Side-chain substitutions in a nanobody against an ArsR family regulator

The nanobody covered a surface of helices and connecting loops on an ArsR family transcriptional regulator from an Omnitrophica bacterium. There, a cluster of leucines lay beside basic side chains, an acidic stretch and a proline-containing loop. All structures and binding outcomes described here were computed, and none was measured.

Target sequence: MVDTLSLTKSKIRRALLRLFFANPSQKYYLRELERKLGYSAGNIRRELLRLKEDELFTTQKTANLLYYSLNSSHPLFEELKSIVSKTTQDDRSLKKALSSVLLKKHG

Starting nanobody: QVQLQESGGGLVQAGGSLRLSCKASGIILFFFPTTWYRQAPGKERELVALIYPLGNTKTVDSVKGRFTISRDNVQNTVYLEMNNLKPEDTAVYYCNANMSLLDLDYWGQGTQVTVSS

Predicted complex (target, then binder):
């Protein structure tokens, strides 16, 4: 049985990745993301903070708004960009696609 | 199969130095935020130092200036250089590789550091 909160977090993560990788140089502030994605700002913020801890996202304060954007310097940026454009529906597909990159230097 | 193996612990006198190593197999540490934690007897595990994929680092105030985290991508190993050791640094030190994007969380078995006064 899938935890409803766990499923919701996965949907938000997928939605964030699709939105940001569709326009990789674009930045958004939290209320803008809430409007575009249809999830609560609190849940979106928690997921963004987790992804920021991976250095996948970065923030910039401009005109008293905190903007979120992709960190194009991240080592997985190009792989994620490619995978997100091809990924069908869930985090397991993303994990499967990334495992070959994460395991390339085995040993 | 993912494994993190810590080494380099031991007994050292106060003021001394040690270098801890965390060698990974089954994953490439370059892609993971990697953290050293420590746990003293009867205490909760606490973060000591963290290195990000891009090389930025973070250390806690209690060890700032004494401990340095680094990574060798060829050896797939993260290090903790510990200088000017104090008895309060006595703990089991754990290596952690964590990636929130994929809900991956890997831990080593730990290495004991004992600092005598």
């Amino acid at each position: 049985m899938v935890d409803t909160l766990s499923l919701t977090k996965s949907k938000i993560r997928r939605a964030l990745l699709r939105l940001f990788f569709a326009n990789p140089s674009q930045k958004y502030y939290l209320r803008e993301l809430e409007r575009k994605l249809g999830y609560s700002a609190g849940n979106i913020r928690r997921e963004l903070l987790r992804l920021k801890e991976d250095e996948l996202f970065t923030t910039q304060k401009t005109a008293n708004l905190l903007y979120y954007s992709l960190n194009s310097s991240h080592p997985l940026f190009e792989e994620l960009k490619s995978i997100v454009s091809k990924t069908t529906q869930d985090d397991r597909s993303l994990k499967k696609a990334l495992s070959s990159v994460l395991l390339k230097k085995h040993g | 199969q993912v494994q993190l193996q810590e080494s380099g612990g031991g007994l050292v006198q106060a003021g001394g130095s040690l270098r801890l190593s965390c060698k990974a197999s089954g994953i490439i540490l370059f892609f993971f935020p990697t953290t050293w934690y420590r746990q003293a007897p009867g205490k909760e595990r606490e973060l000591v130092a963290l290195i990000y994929p891009l090389g930025n680092t973070k250390t806690v105030d209690s060890v700032k200036g004494r401990f340095t985290i680094s990574r060798d991508n060829v050896q797939n190993t993260v290090y903790l250089e510990m200088n000017n050791l104090k008895p309060e640094d006595t703990a089991v030190y754990y290596c952690n590789a964590n990636m929130s994007l994929l809900d991956l969380d890997y831990w080593g078995q730990g290495t004991q550091v004992t600092v005598s006064s």

Numbering is sequential along each chain and follows no antibody scheme. At the start, the binder's CDR1 touched target P75 and the region around target L102, CDR2 lay against target E55, and CDR3 reached the leucines and arginines. Each trial was compared with the incumbent, the best design up to that point.

1. After L101K, the binder was predicted to bind more loosely. Its leucine had nestled among target L17, L51, L56 and L80, with backbone hydrogen bonds to target R13 and D54. The lysine variant could not be placed reliably, plausibly because burying a charge among leucines is costly.

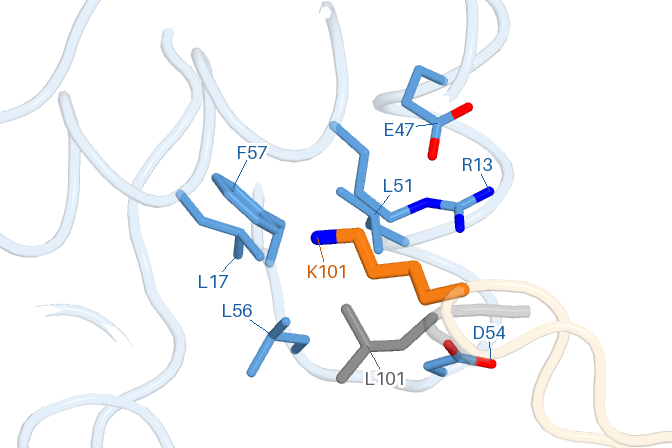
L101K laid onto the earlier pose, with the old side chain gray, the new one orange and target residues, including L17, L51 and L56, blue. In every panel, a dashed line is a polar contact in that particular model; the text follows the consensus of the predictions, so the two can differ.

2. When L102V was put into the binder, predicted affinity held. Valine kept contact with target K95 and L98 but lost target L94 and L102 and the backbone hydrogen bond to K95. New contacts, from binder L101 to target L98 and binder D103 to target K95, may have compensated. The incumbent stayed.

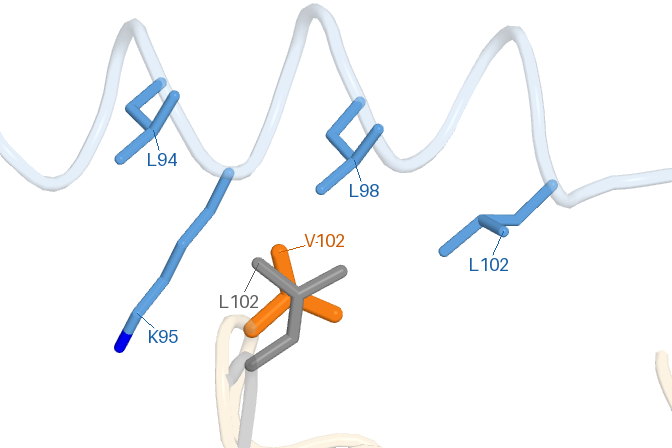
Binder L102V beside target L94, K95, L98 and L102.

3. The consequence of D103G for complex formation was a predicted loss. The aspartate had formed salt bridges with target R13 and R50, and no dependable pose emerged without it. Glycine offers the arginines no countercharge and may also have loosened the loop.

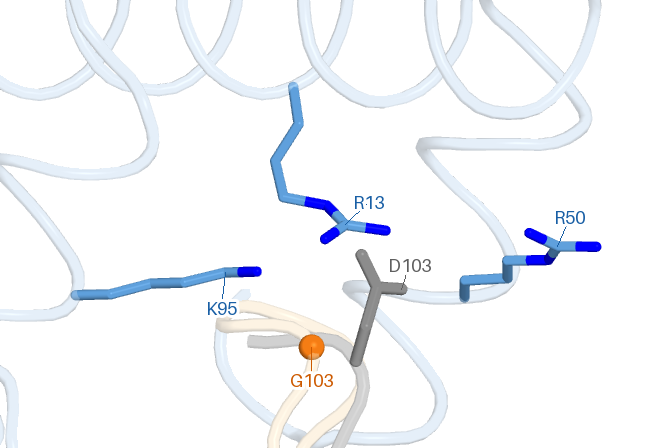
D103G with target R13, R50 and K95.

4. After L54R, weaker binding was expected. The leucine had rested against target E55, S73 and P75, whereas the variant's placement was uncertain. Although E55 offered an opposite charge, arginine was perhaps too long or too polar for this spot.

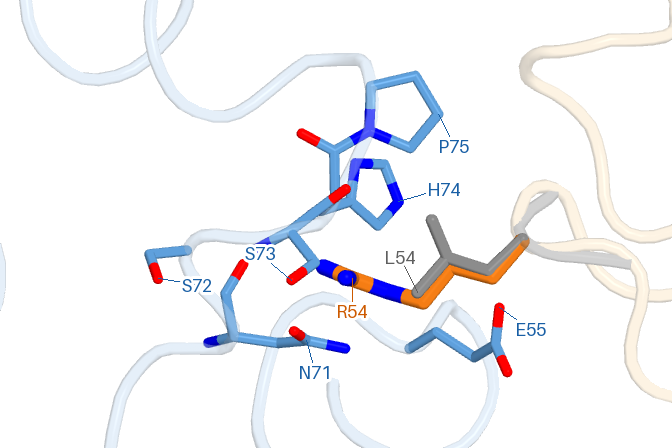
L54R laid onto the earlier pose, near target E55, S73, H74 and P75.

5. With F30Y in the binder, computed affinity was about the same. Either ring lay against target P75, suggesting that the hydroxyl was tolerated. Elsewhere some contacts were lost, including that of binder F31 with target V101, while the backbone of binder S100 gained a hydrogen bond to target R13. The substitution was not kept.

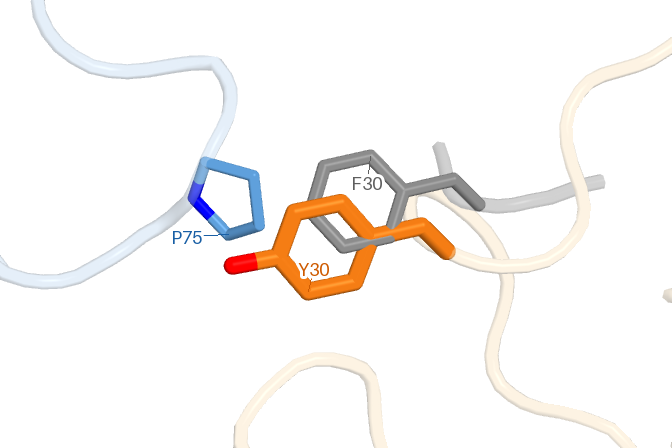
F30Y beside target P75.

6. F32Y brought a loss in modelled binding. The phenylalanine had only grazed target L102, yet adding a hydroxyl left no trustworthy pose. So slight a contact did not explain the result.

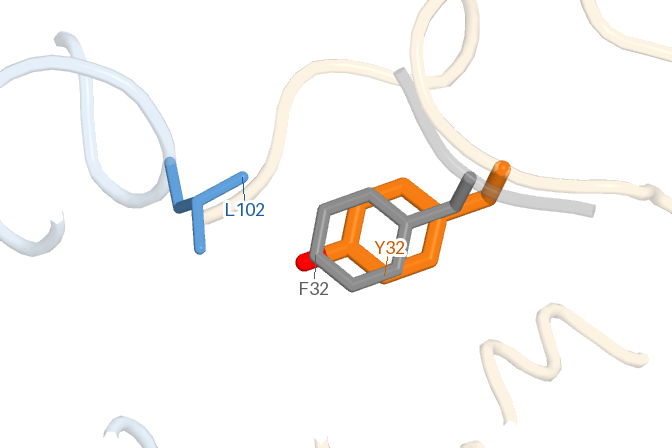
F32Y beside target L102.

7. After Y52G, the binder was predicted to bind far more tightly. The tyrosine had hydrogen-bonded to target E53 and leaned on target E55, while glycine scarcely reached E55. Lost contacts cannot explain a gain, but removing the ring may have relieved crowding or let CDR2 settle more favorably. This variant became the incumbent.

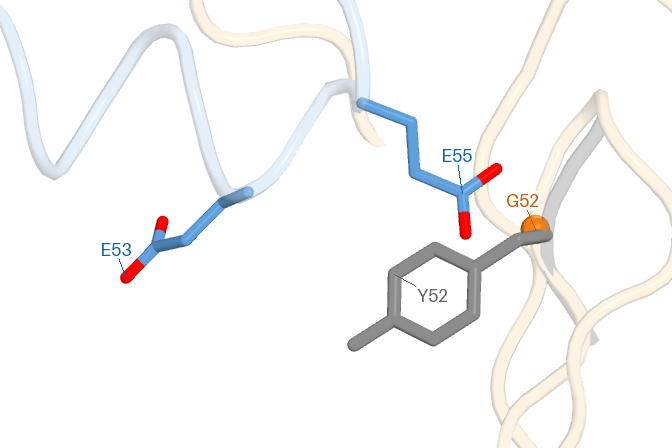
Y52G with target E53 and E55.

8. When L101S was introduced, predicted affinity fell sharply. Serine preserved the backbone hydrogen bonds to target R13 and D54 and added a side-chain bond to D54. It touched target R50 and L51 but no longer reached L17, L56, L80 or L94. The polar contact apparently could not replace a filled hydrophobic pocket.

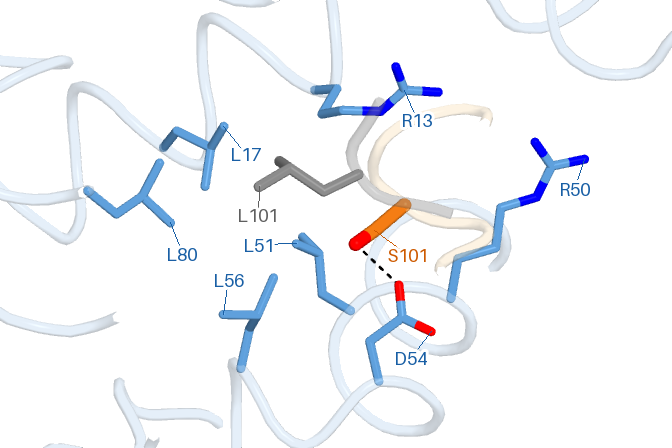
L101S among target L17, R50, L51, D54, L56 and L80.

9. The consequence of Y106N was a large predicted loss of binding. The tyrosine had made no lasting contact with the target, yet the variant could not be positioned with confidence. The contacts gave no explanation, though the ring may have supported the shape of CDR3.

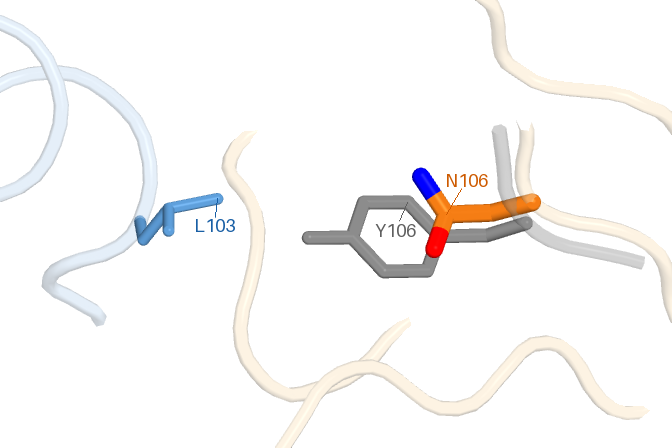
Y106N shown with target L103.

10. After S100Y, the binder was expected to bind much as before. Tyrosine retained serine's contact with target R50 and backbone hydrogen bond to target D54, adding hydrogen bonds to target R13 and E47 and packing against L51. The cost of ordering and desolvating a larger side chain may have offset these additions. Serine stayed.

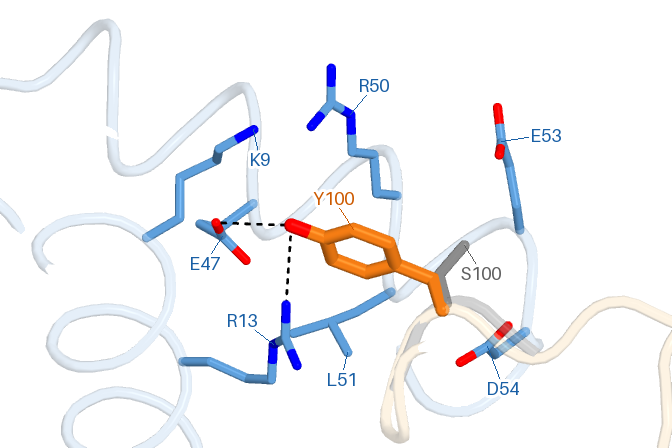
S100Y among target R13, E47, R50, L51 and D54.

11. When L101R was put into the binder, computed affinity dropped steeply. The leucine had occupied the target's leucine-lined pocket, and the arginine variant had no reliable pose. Together with the lysine and serine results, this suggested that the pocket required a nonpolar occupant.

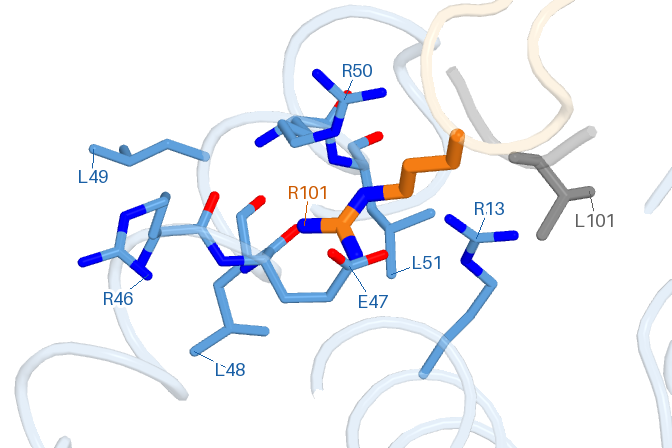
L101R laid onto the earlier pose, near target R13, E47, R50 and L51.

12. L54V produced a gain in predicted binding. Valine kept leucine's backbone hydrogen bond to target E55 and its packing against E55 and S73, and also reached target H74. Binder P53 now touched H74 too, binder N56 packed against E55, and binder S100 bonded to the backbone of target R50, although binder M99 lost target L76. The shorter side chain probably let the surfaces fit more closely. L54V joined Y52G in the incumbent.

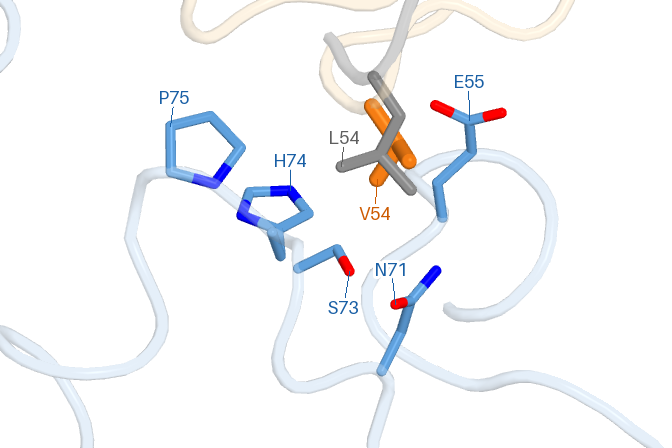
L54V beside target E55, S73, H74 and P75.

13. After L104F, the binder was predicted to bind more loosely. Leucine had merely brushed target L102, whereas phenylalanine pressed against it and target K95. However, binder I28 lost its packing with target L102 and L103, and binder S100 lost its bond to the backbone of target R50. The ring seemed to gain its contacts at the expense of others.

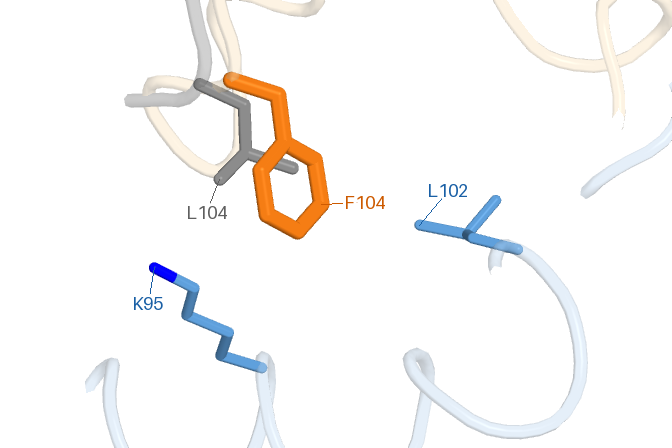
L104F with target K95 and L102.

14. With L102F in the binder, modelled affinity fell. The ring kept target L98 but exchanged target L94 and K95 for target L7 and L102. Binder L101 also lost target L94, and binder I28 lost packing with target L102 and L103. Since valine had been tolerated here, excess bulk was a likely cause.

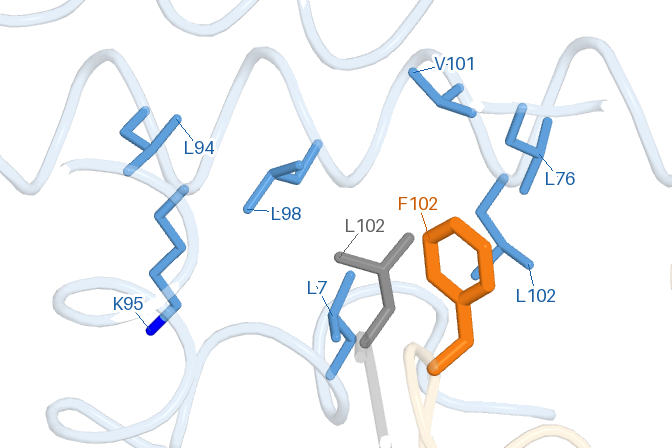
Binder L102F among target L7, L94, K95, L98 and L102.

15. The consequence of F32S was a predicted loss of binding. The faint contact with target L102 disappeared, and binder I28 lost both its packing and its backbone hydrogen bond to that residue. New contacts included a backbone bond from binder G26 to target K104. As tyrosine had also fared poorly, the phenylalanine may have served to hold CDR1 in position.

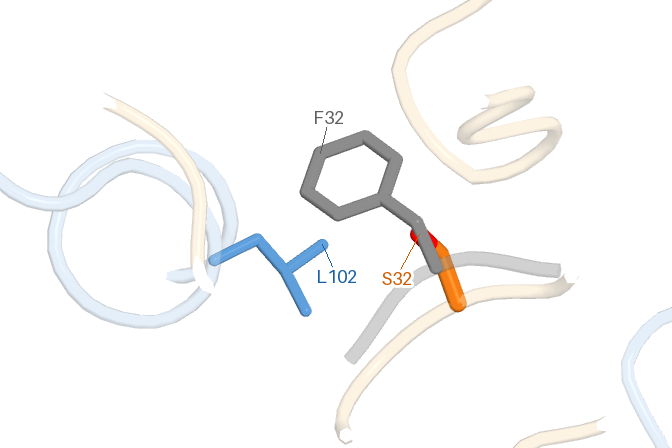
F32S beside target L102.

16. After S100N, the binder was predicted to bind more tightly. Asparagine kept serine's hydrogen bonds to target D54 and the backbone of target R50, along with the packing against R50, and added a hydrogen bond to target E53. The amide apparently had the reach for this extra partner without the bulk of tyrosine. The substitution was carried forward.

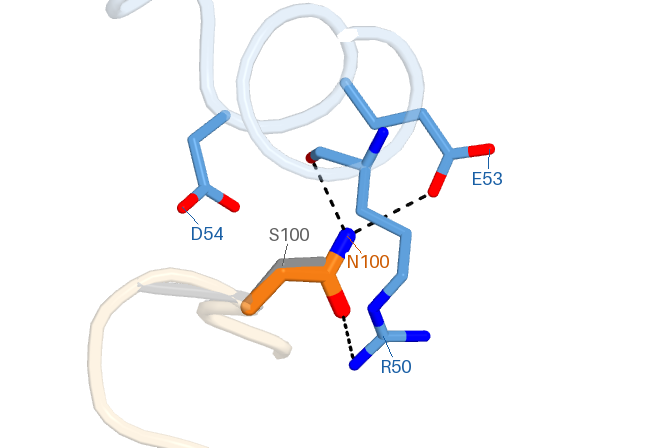
S100N with target R50, E53 and D54.

The best design overall combined Y52G, L54V and S100N. It was predicted to bind far better than the starting nanobody, and its interface was modelled with confidence.

Final nanobody: QVQLQESGGGLVQAGGSLRLSCKASGIILFFFPTTWYRQAPGKERELVALIGPVGNTKTVDSVKGRFTISRDNVQNTVYLEMNNLKPEDTAVYYCNANMNLLDLDYWGQGTQVTVSS

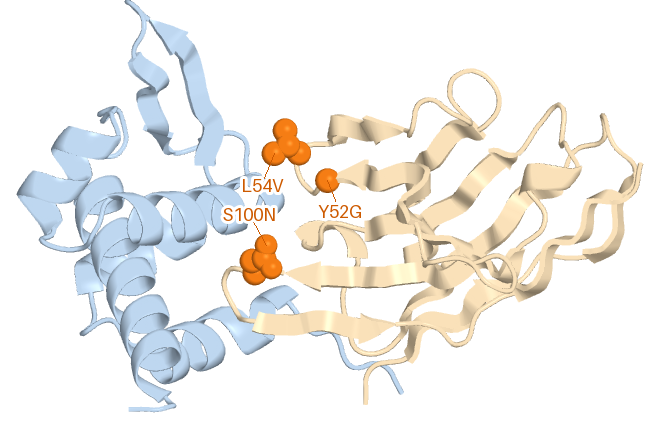
The whole final complex, with the target pale blue, the binder pale orange and the side chains that differ from the start as orange spheres.

The predictions favored a binder anchored through CDR3, with L101 filling the pocket of target L17, L51, L56, L80 and L94, and an acidic D103 facing target R13 and R50. Binder position 102 suited an aliphatic side chain, leucine or valine, and position 100 suited an amide able to reach target E53. In CDR2, smaller residues were preferred near target E55, namely glycine at 52 and valine at 54. In CDR1, either phenylalanine or tyrosine at 30 served against target P75, while binder I28 and F31 supplied contacts but were never varied.

The predictions disfavored basic or small polar residues at binder position 101, arginine at 54, glycine at 103 and phenylalanine at 102 or 104. They also favored keeping binder F32 and Y106, even though these rings made little or no contact with the target.